What a nanobody needs at a DUF86 protein surface

A helix-borne glutamate, met by polar side chains from two nanobody loops, marks this site on a DUF86 domain-containing protein from Bacillaceae. All structures and binding outcomes here come from a prediction model and are not measurements.

Target sequence: MKGITEKQRIFLTQYAGLLQEIDDAAQYAGECYIQGDEDIADRLLASVSTGLIPYNPENMTLTSIFIEDKEAMDQLQHHYSAVLTATQLTEEFTSTKEKMQFLHETFIPALHQWHLTVQKYNPNGGNQYAPH

Starting nanobody: QVQLQESGGGLVQAGGSLRLSCTASGRPVSRLQMGWFRQAPGKDREFVAAISGFSGTTDNAGSVKGRFTISRDNAKNTVYLQMNSLKPEDTAVYYCAATVAWRPRSPEEYDYWGQGTQVTVSS

In silico complex, binder last:
């Protein structure tokens, strides 16, 4: 839709890598819930969500890239809303079932959609992390 | 349950180099935040370096930046701390630690600990 500056491209590369790592961590949190490791899963999900707080819809770098793409900004807002809920996970949800439902039906889908949009703006793509 | 075993400590002259190893069992290092901490006599345990699960992003304490490098070998389930330009102030027991939490620097957030290995840097 428009050229991005080299500084913006470098940011998007690093940010896409971060989003991929958090996607992998969220999937692992789900595995931990299934294994009965609820305390570990809770800590992981809340911890990764706290790390995402600076990447909010008011972030200057993100707005410099995406502000004119209404759909992208809506996806960022949806993703960020899920991030905020996850930082308060144990206050928001009391049962493992509710936490897993939030994780798989809200958090991961919003993160995945936003991650795809970020990657679309960065034609060179970020690093591919191999979780094995 | 994760078990951690350090090796590679010893006595070294100032300016020298040493490589510490930490082999994990129970979970892959690729799914763990792996860290090195150190404790000098009479001091609290302090953060040295960490490598994140999944991406392998590294984090170094300011006191060791440019001198120490953390790395990992997923096939051997091992993390390494390459320590260069060693100073007497680096003398400490070095601990390998692991957690599933996201990139903490605080020892209270690490669940699993090795027994420690002594590093002594002489003048």
């Amino acid at each position: 839709m428009k050229g991005i500056t080299e500084k913006q491209r470098i940011f998007l590369t690093q940010y896409a890598g971060l989003l991929q790592e958090i996607d992998d961590a969220a999937q692992y949190a789900g595995e931990c819930y299934i294994q009965g490791d609820e305390d570990i899963a809770d800590r992981l999900l809340a911890s990764v969500s706290t790390g995402l707080i600076p990447y909010n819809p008011e972030n200057m770098t993100l707005t410099s890239i995406f502000i004119e793409d209404k759909e992208a900004m809506d996806q960022l807002q949806h993703h960020y809303s899920a991030v905020l809920t996850a930082t308060q996970l144990t206050e928001e949800f009391t049962s493992t079932k509710e936490k897993m439902q939030f994780l798989h039906e809200t958090f991961i889908p919003a993160l995945h959609q936003w991650h795809l949009t970020v990657q679309k703006y960065n034609p060179n793509g970020g690093n591919q992390y191999a979780p094995h | 349950q994760v078990q951690l075993q350090e090796s590679g400590g010893g006595l070294v002259q100032a300016g020298g180099s040493l490589r510490l190893s930490c082999t994990a069992s129970g979970r892959p290092v690729s799914r763990l935040q792996m860290g090195w901490f150190r404790q000098a006599p009479g001091k609290d345990r302090e953060f040295v370096a960490a490598i994140s699960g999944f991406s392998g992003t590294t984090d170094n304490a300011g006191s060791v930046k440019g001198r120490f490098t953390i790395s990992r070998d997923n096939a051997k389930n091992t993390v390494y701390l390459q320590m260069n330009s060693l100073k007497p102030e680096d003398t400490a027991v070095y601990y390998c630690a692991a957690t599933v939490a996201w990139r903490p620097r605080s020892p209270e957030e690490y669940d699993y600990w090795g027994q420690g290995t002594q590093v002594t840097v002489s003048s």

Numbering runs sequentially along each chain, without an antibody scheme. The glutamate is target E21, and the site is helical apart from target D37, in a loop. Each design is compared with the working design, the best so far, which is initially the starting nanobody.

1. What does P104A do in the binder's CDR3 loop? P104 has no consistent contact with the target. Predicted binding is essentially unchanged, so the working design stays. A104 also makes no steady contact, and the salt bridge from binder R103 to target E21 disappears at no evident net cost.

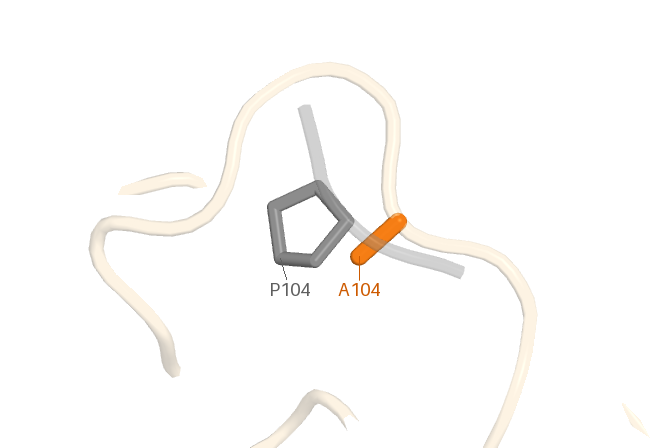
P104A, with no target residue near enough to draw; close-ups show old side chains in gray, new ones in orange and target residues in blue. Throughout, dashed lines are the polar contacts of just the one model drawn; the discussion ignores those that don't recur across predictions.

2. Can glutamine stand in for arginine with R27Q in CDR1? R27 hydrogen-bonds to target Y28 and forms a salt bridge with target D37. Predicted binding is reduced, and R27 stays. The model cannot place this design reliably. Glutamine can hydrogen-bond but lacks the charge that probably suits D37.

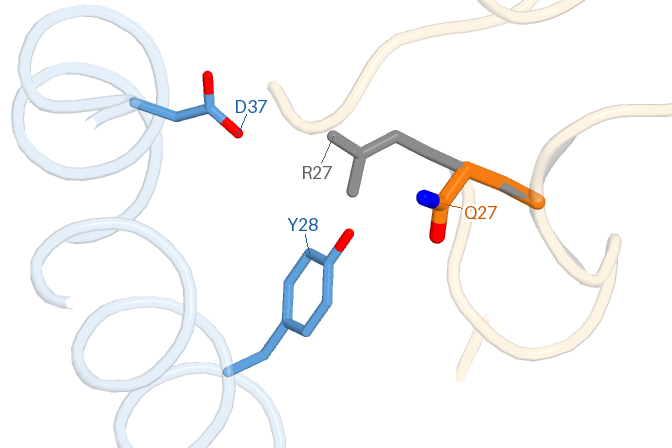
R27Q laid onto the earlier design's pose, with target Y28 and D37.

3. What follows from pairing V100I and R103G in CDR3? V100 rests against target I40, and R103 pairs with target E21. The predicted effect is strongly negative, and the pair is dropped. With no dependable pose and two simultaneous replacements, neither can be singled out.

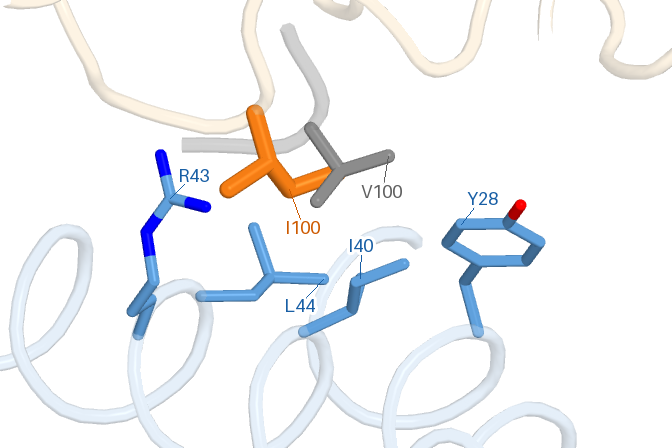
V100I with target Y28, I40, R43 and L44.

4. How does D111G affect CDR3? D111 forms a salt bridge with target R43. The replacement is computed to be highly unfavorable and is discarded. No trustworthy complex emerges, plausibly because glycine leaves R43 without its negative partner and loosens the loop.

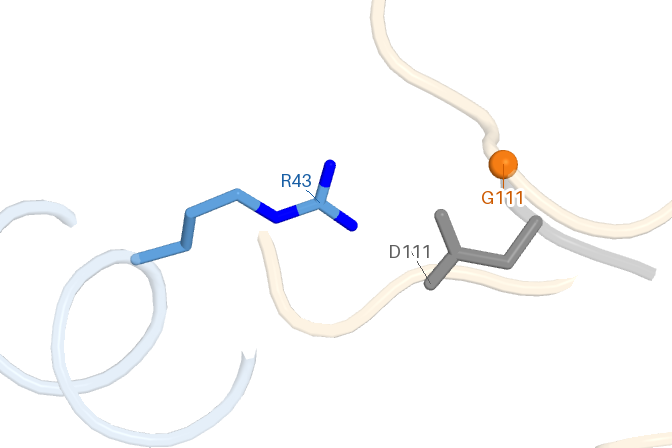
D111G with target R43.

5. What happens with S55Y in CDR2? S55 hydrogen-bonds to target E21 and lies against both E21 and target Y129. Predicted binding is greatly reduced, so serine remains. The pose becomes uncertain. Tyrosine keeps a hydroxyl but carries it on a bulky ring, which may not fit so close to E21.

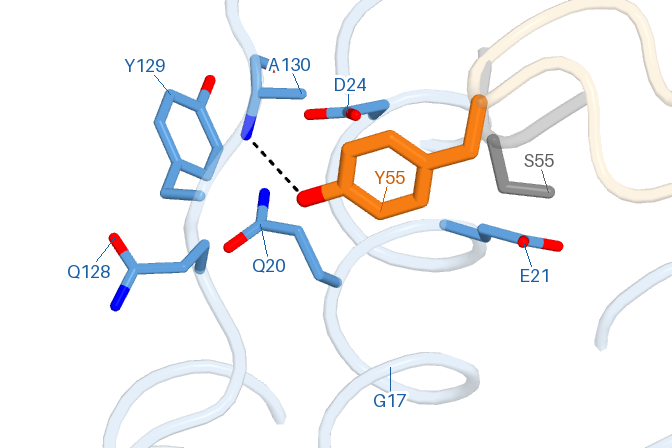
S55Y with target residues including E21, D24 and Y129.

6. How does CDR3 respond to A101E with W102R? A101 grazes target S47. W102 nestles against target L18, E21, I22, S47 and V48, and its backbone hydrogen-bonds to S47. The predicted effect is sharply negative, and neither is kept. No reliable pose is found. Putting a charge on this largely nonpolar patch could be costly, but the added glutamate may also contribute.

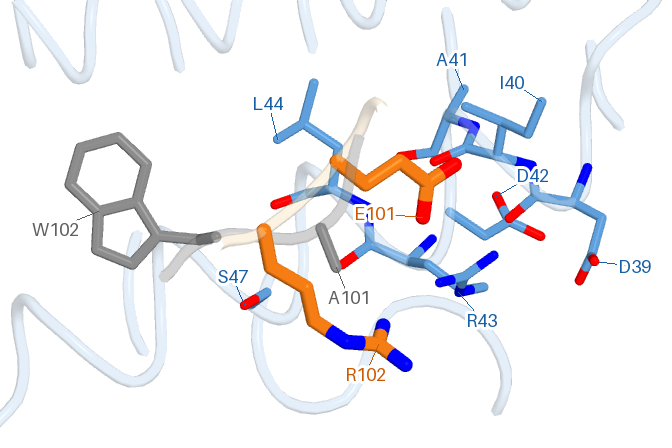
W102R and A101E laid onto the earlier design's pose, with target residues including I40, R43, L44 and S47.

7. Can one ring replace another with F54P in CDR2? F54 lies across target D24, A25 and Y28. Predicted binding is much reduced, and F54 stays. The binder's placement is unresolved. Proline probably cannot cover the same surface, and it may distort the backbone.

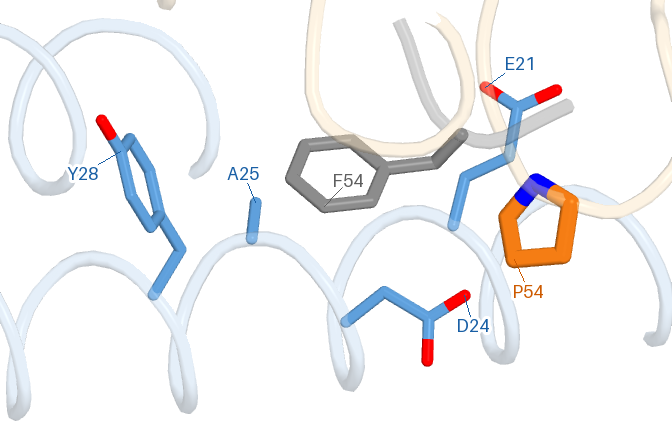
F54P with target E21, D24, A25 and Y28.

8. What do L32R, T57S and V100I do together? L32 in CDR1 has no steady target contact, T57 in CDR2 skims target E21, and V100 in CDR3 meets target I40. Predicted binding is greatly improved, and this becomes the working design. R32 hydrogen-bonds to target Y28, while binder R27 loses its bond there. S57 brushes target E21 and H132, and I100 reaches target R43 and L44 as well as I40. Fuller nonpolar packing may help, but no replacement is isolated, and V100I also appeared in the unfavorable design 3.

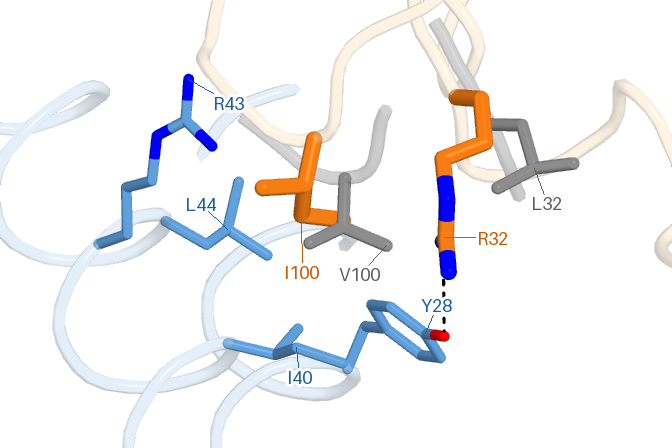
V100I and L32R with target Y28, I40, R43 and L44.

9. What about serine, with D111S? D111 still pairs with target R43. This replacement is computed to be very unfavorable, and the working design stands. The model settles on no clear pose, suggesting that a short hydroxyl side chain cannot substitute for the carboxylate.

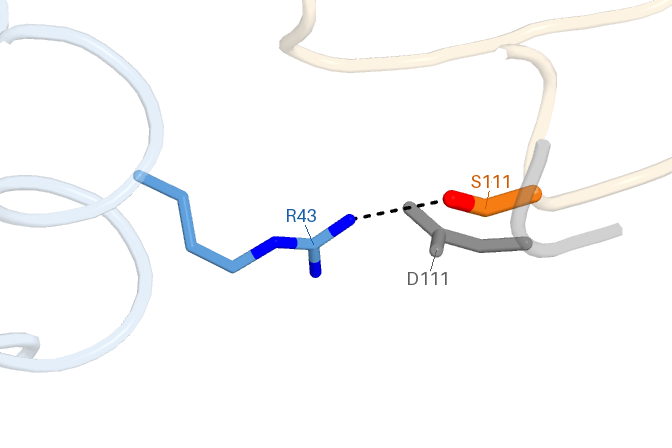
D111S with target R43.

10. What comes of E109Q in CDR3? In the working design, E109 has a backbone hydrogen bond to target R43. The predicted effect is negative, so E109 remains. Q109 keeps that bond, so the contacts do not explain the result. Losing negative charge near the arginine is one possibility.

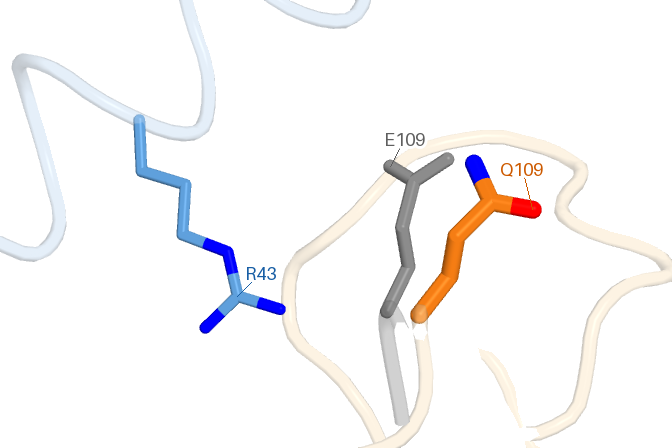
E109Q with target R43.

11. How does P28G alter CDR1? Binder P28 makes no lasting contact with the target. Predicted binding is improved, and G28 joins the working design. It lightly touches target Y28, while binder R32 loses its hydrogen bond to that tyrosine. These contacts hardly account for the gain, though a freer backbone might let the loop settle better.

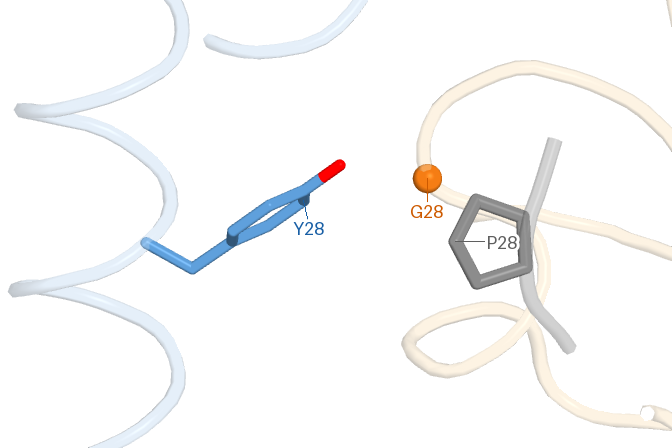
P28G with target Y28, the old binder laid onto the new pose.

12. What results from combining R31L in CDR1 with S55D in CDR2? R31 leans on target Y28, while S55 touches and hydrogen-bonds to target E21. Predicted binding is severely reduced, and both are set aside. There is no credible pose to inspect. Aspartate could repel E21 and leucine could suit Y28 poorly, but this design cannot separate the two.

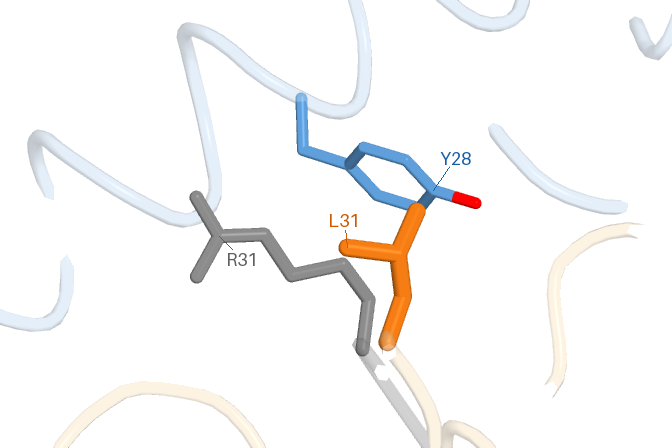
R31L laid onto the earlier design's pose, with target Y28.

13. How do A101V and R103G combine in CDR3? A101 just reaches target R43 and S47, and R103 forms a salt bridge with target E21. The pair is computed to be favorable and enters the working design. V101 keeps the same light contacts, G103 has no steady ones, and binder E109 loses its backbone bond to R43. The contacts leave the gain unexplained, but the R103 bridge appears dispensable here. Both replacements from design 3 are now present, so their effect seems to depend on the surrounding sequence.

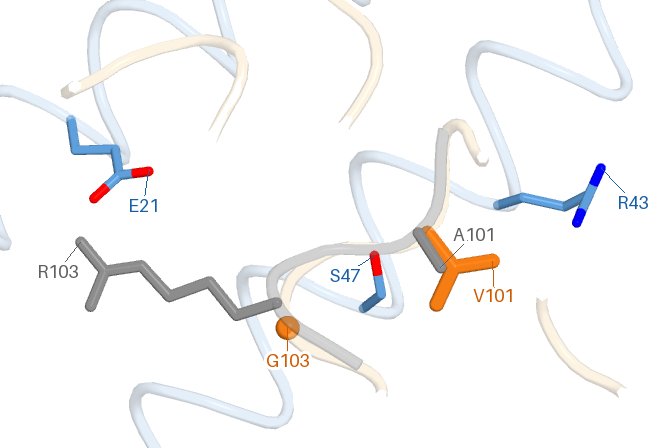
A101V and R103G with target E21, R43 and S47.

14. What does an amide do, with D111N? D111 retains its salt bridge to target R43. The predicted effect is heavily negative, and aspartate stays. The pose is again unreliable. Asparagine is nearly the same shape but neutral, so, taken with glycine and serine, it points to charge as the requirement.

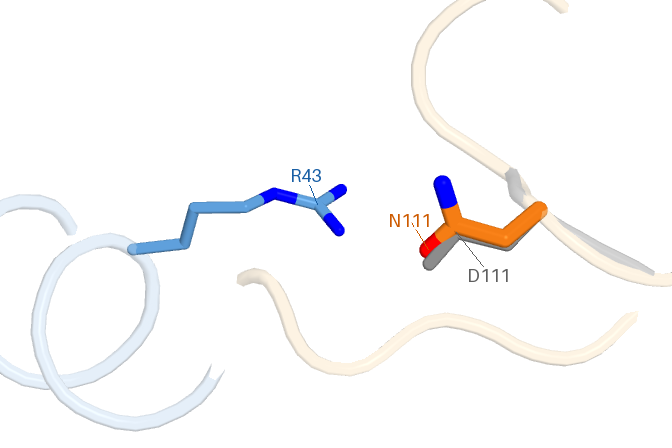
D111N laid onto the earlier design's pose, with target R43.

15. What does P104A do in the present CDR3? P104 still has no consistent target contact. Predicted binding is improved, and A104 is carried forward. It gains no steady contact, so the cause is unclear. Since the same replacement was neutral in design 1, its effect may depend on how the altered neighbors shape the loop.

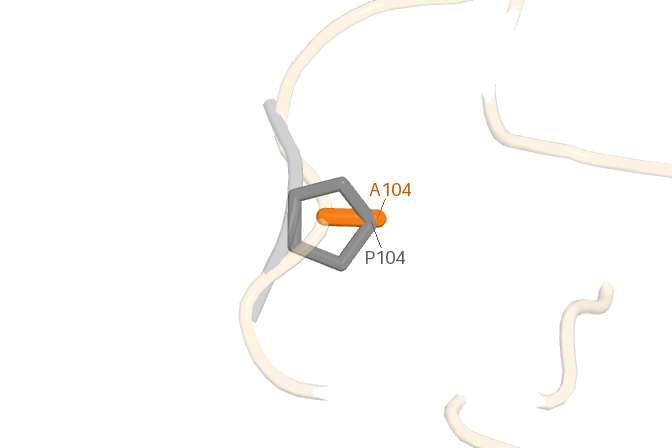
P104A, with no target residue near enough to draw.

16. What does R31L do alone? R31 in CDR1 rests on target Y28. The replacement is computed to be strongly unfavorable and is not kept. The model cannot position the binder with confidence. Arginine's long, flat-tipped side chain may suit the aromatic ring better than branched leucine. R31L could therefore explain design 12 by itself, leaving the effect of S55D unknown.

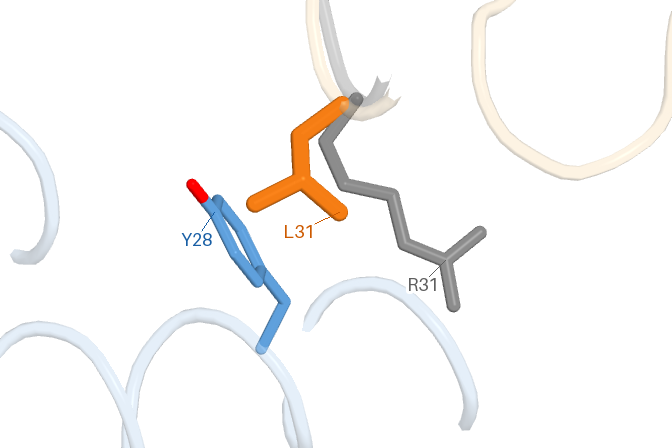
R31L laid onto the earlier design's pose, with target Y28.

17. How does F54E fare in CDR2? F54 now covers target E21, D24, A25, Y28 and L44. Predicted binding is greatly reduced, and phenylalanine remains. No convincing pose results. Like proline, glutamate gives up the broad aromatic face, and it may also be repelled by E21 and D24.

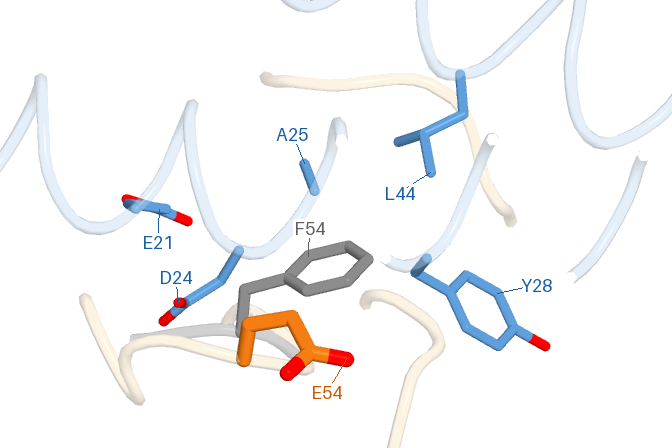
F54E laid onto the earlier design's pose, with target E21, D24, A25, Y28 and L44.

The best overall is design 15, carrying P28G, L32R, T57S, V100I, A101V, R103G and P104A. Its interface is modelled with confidence, and its predicted binding is greatly improved over the start.

Final nanobody: QVQLQESGGGLVQAGGSLRLSCTASGRGVSRRQMGWFRQAPGKDREFVAAISGFSGSTDNAGSVKGRFTISRDNAKNTVYLQMNSLKPEDTAVYYCAATIVWGARSPEEYDYWGQGTQVTVSS

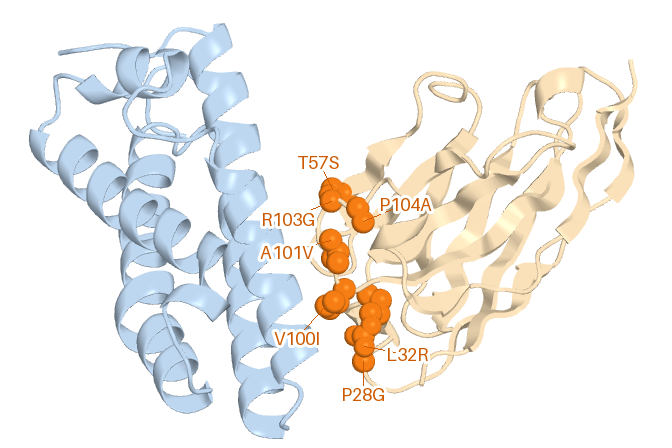
The final complex, with the target in pale blue, the binder in pale orange and side chains that differ from the start as orange spheres.

Against this target, the predictions favor complementary charges: binder D111 opposite target R43, and binder R27 opposite target D37. They favor binder R31 on target Y28, aromatic F54 over the surface around target A25, and small, polar S55 beside target E21, which also hydrogen-bonds to binder S52 and W102. The preferred design sets W102 against target L18, I22 and V48, and I100 against target I40, R43 and L44, although neither position was changed alone.

The predictions disfavor neutral residues at binder 111, glutamine at 27 or 109, leucine at 31, loss of the aromatic ring at 54 and a bulky tyrosine at 55. They favor keeping these anchors while varying loop positions with little target contact, such as binder 28 and 104, and judging each replacement in its current sequence context.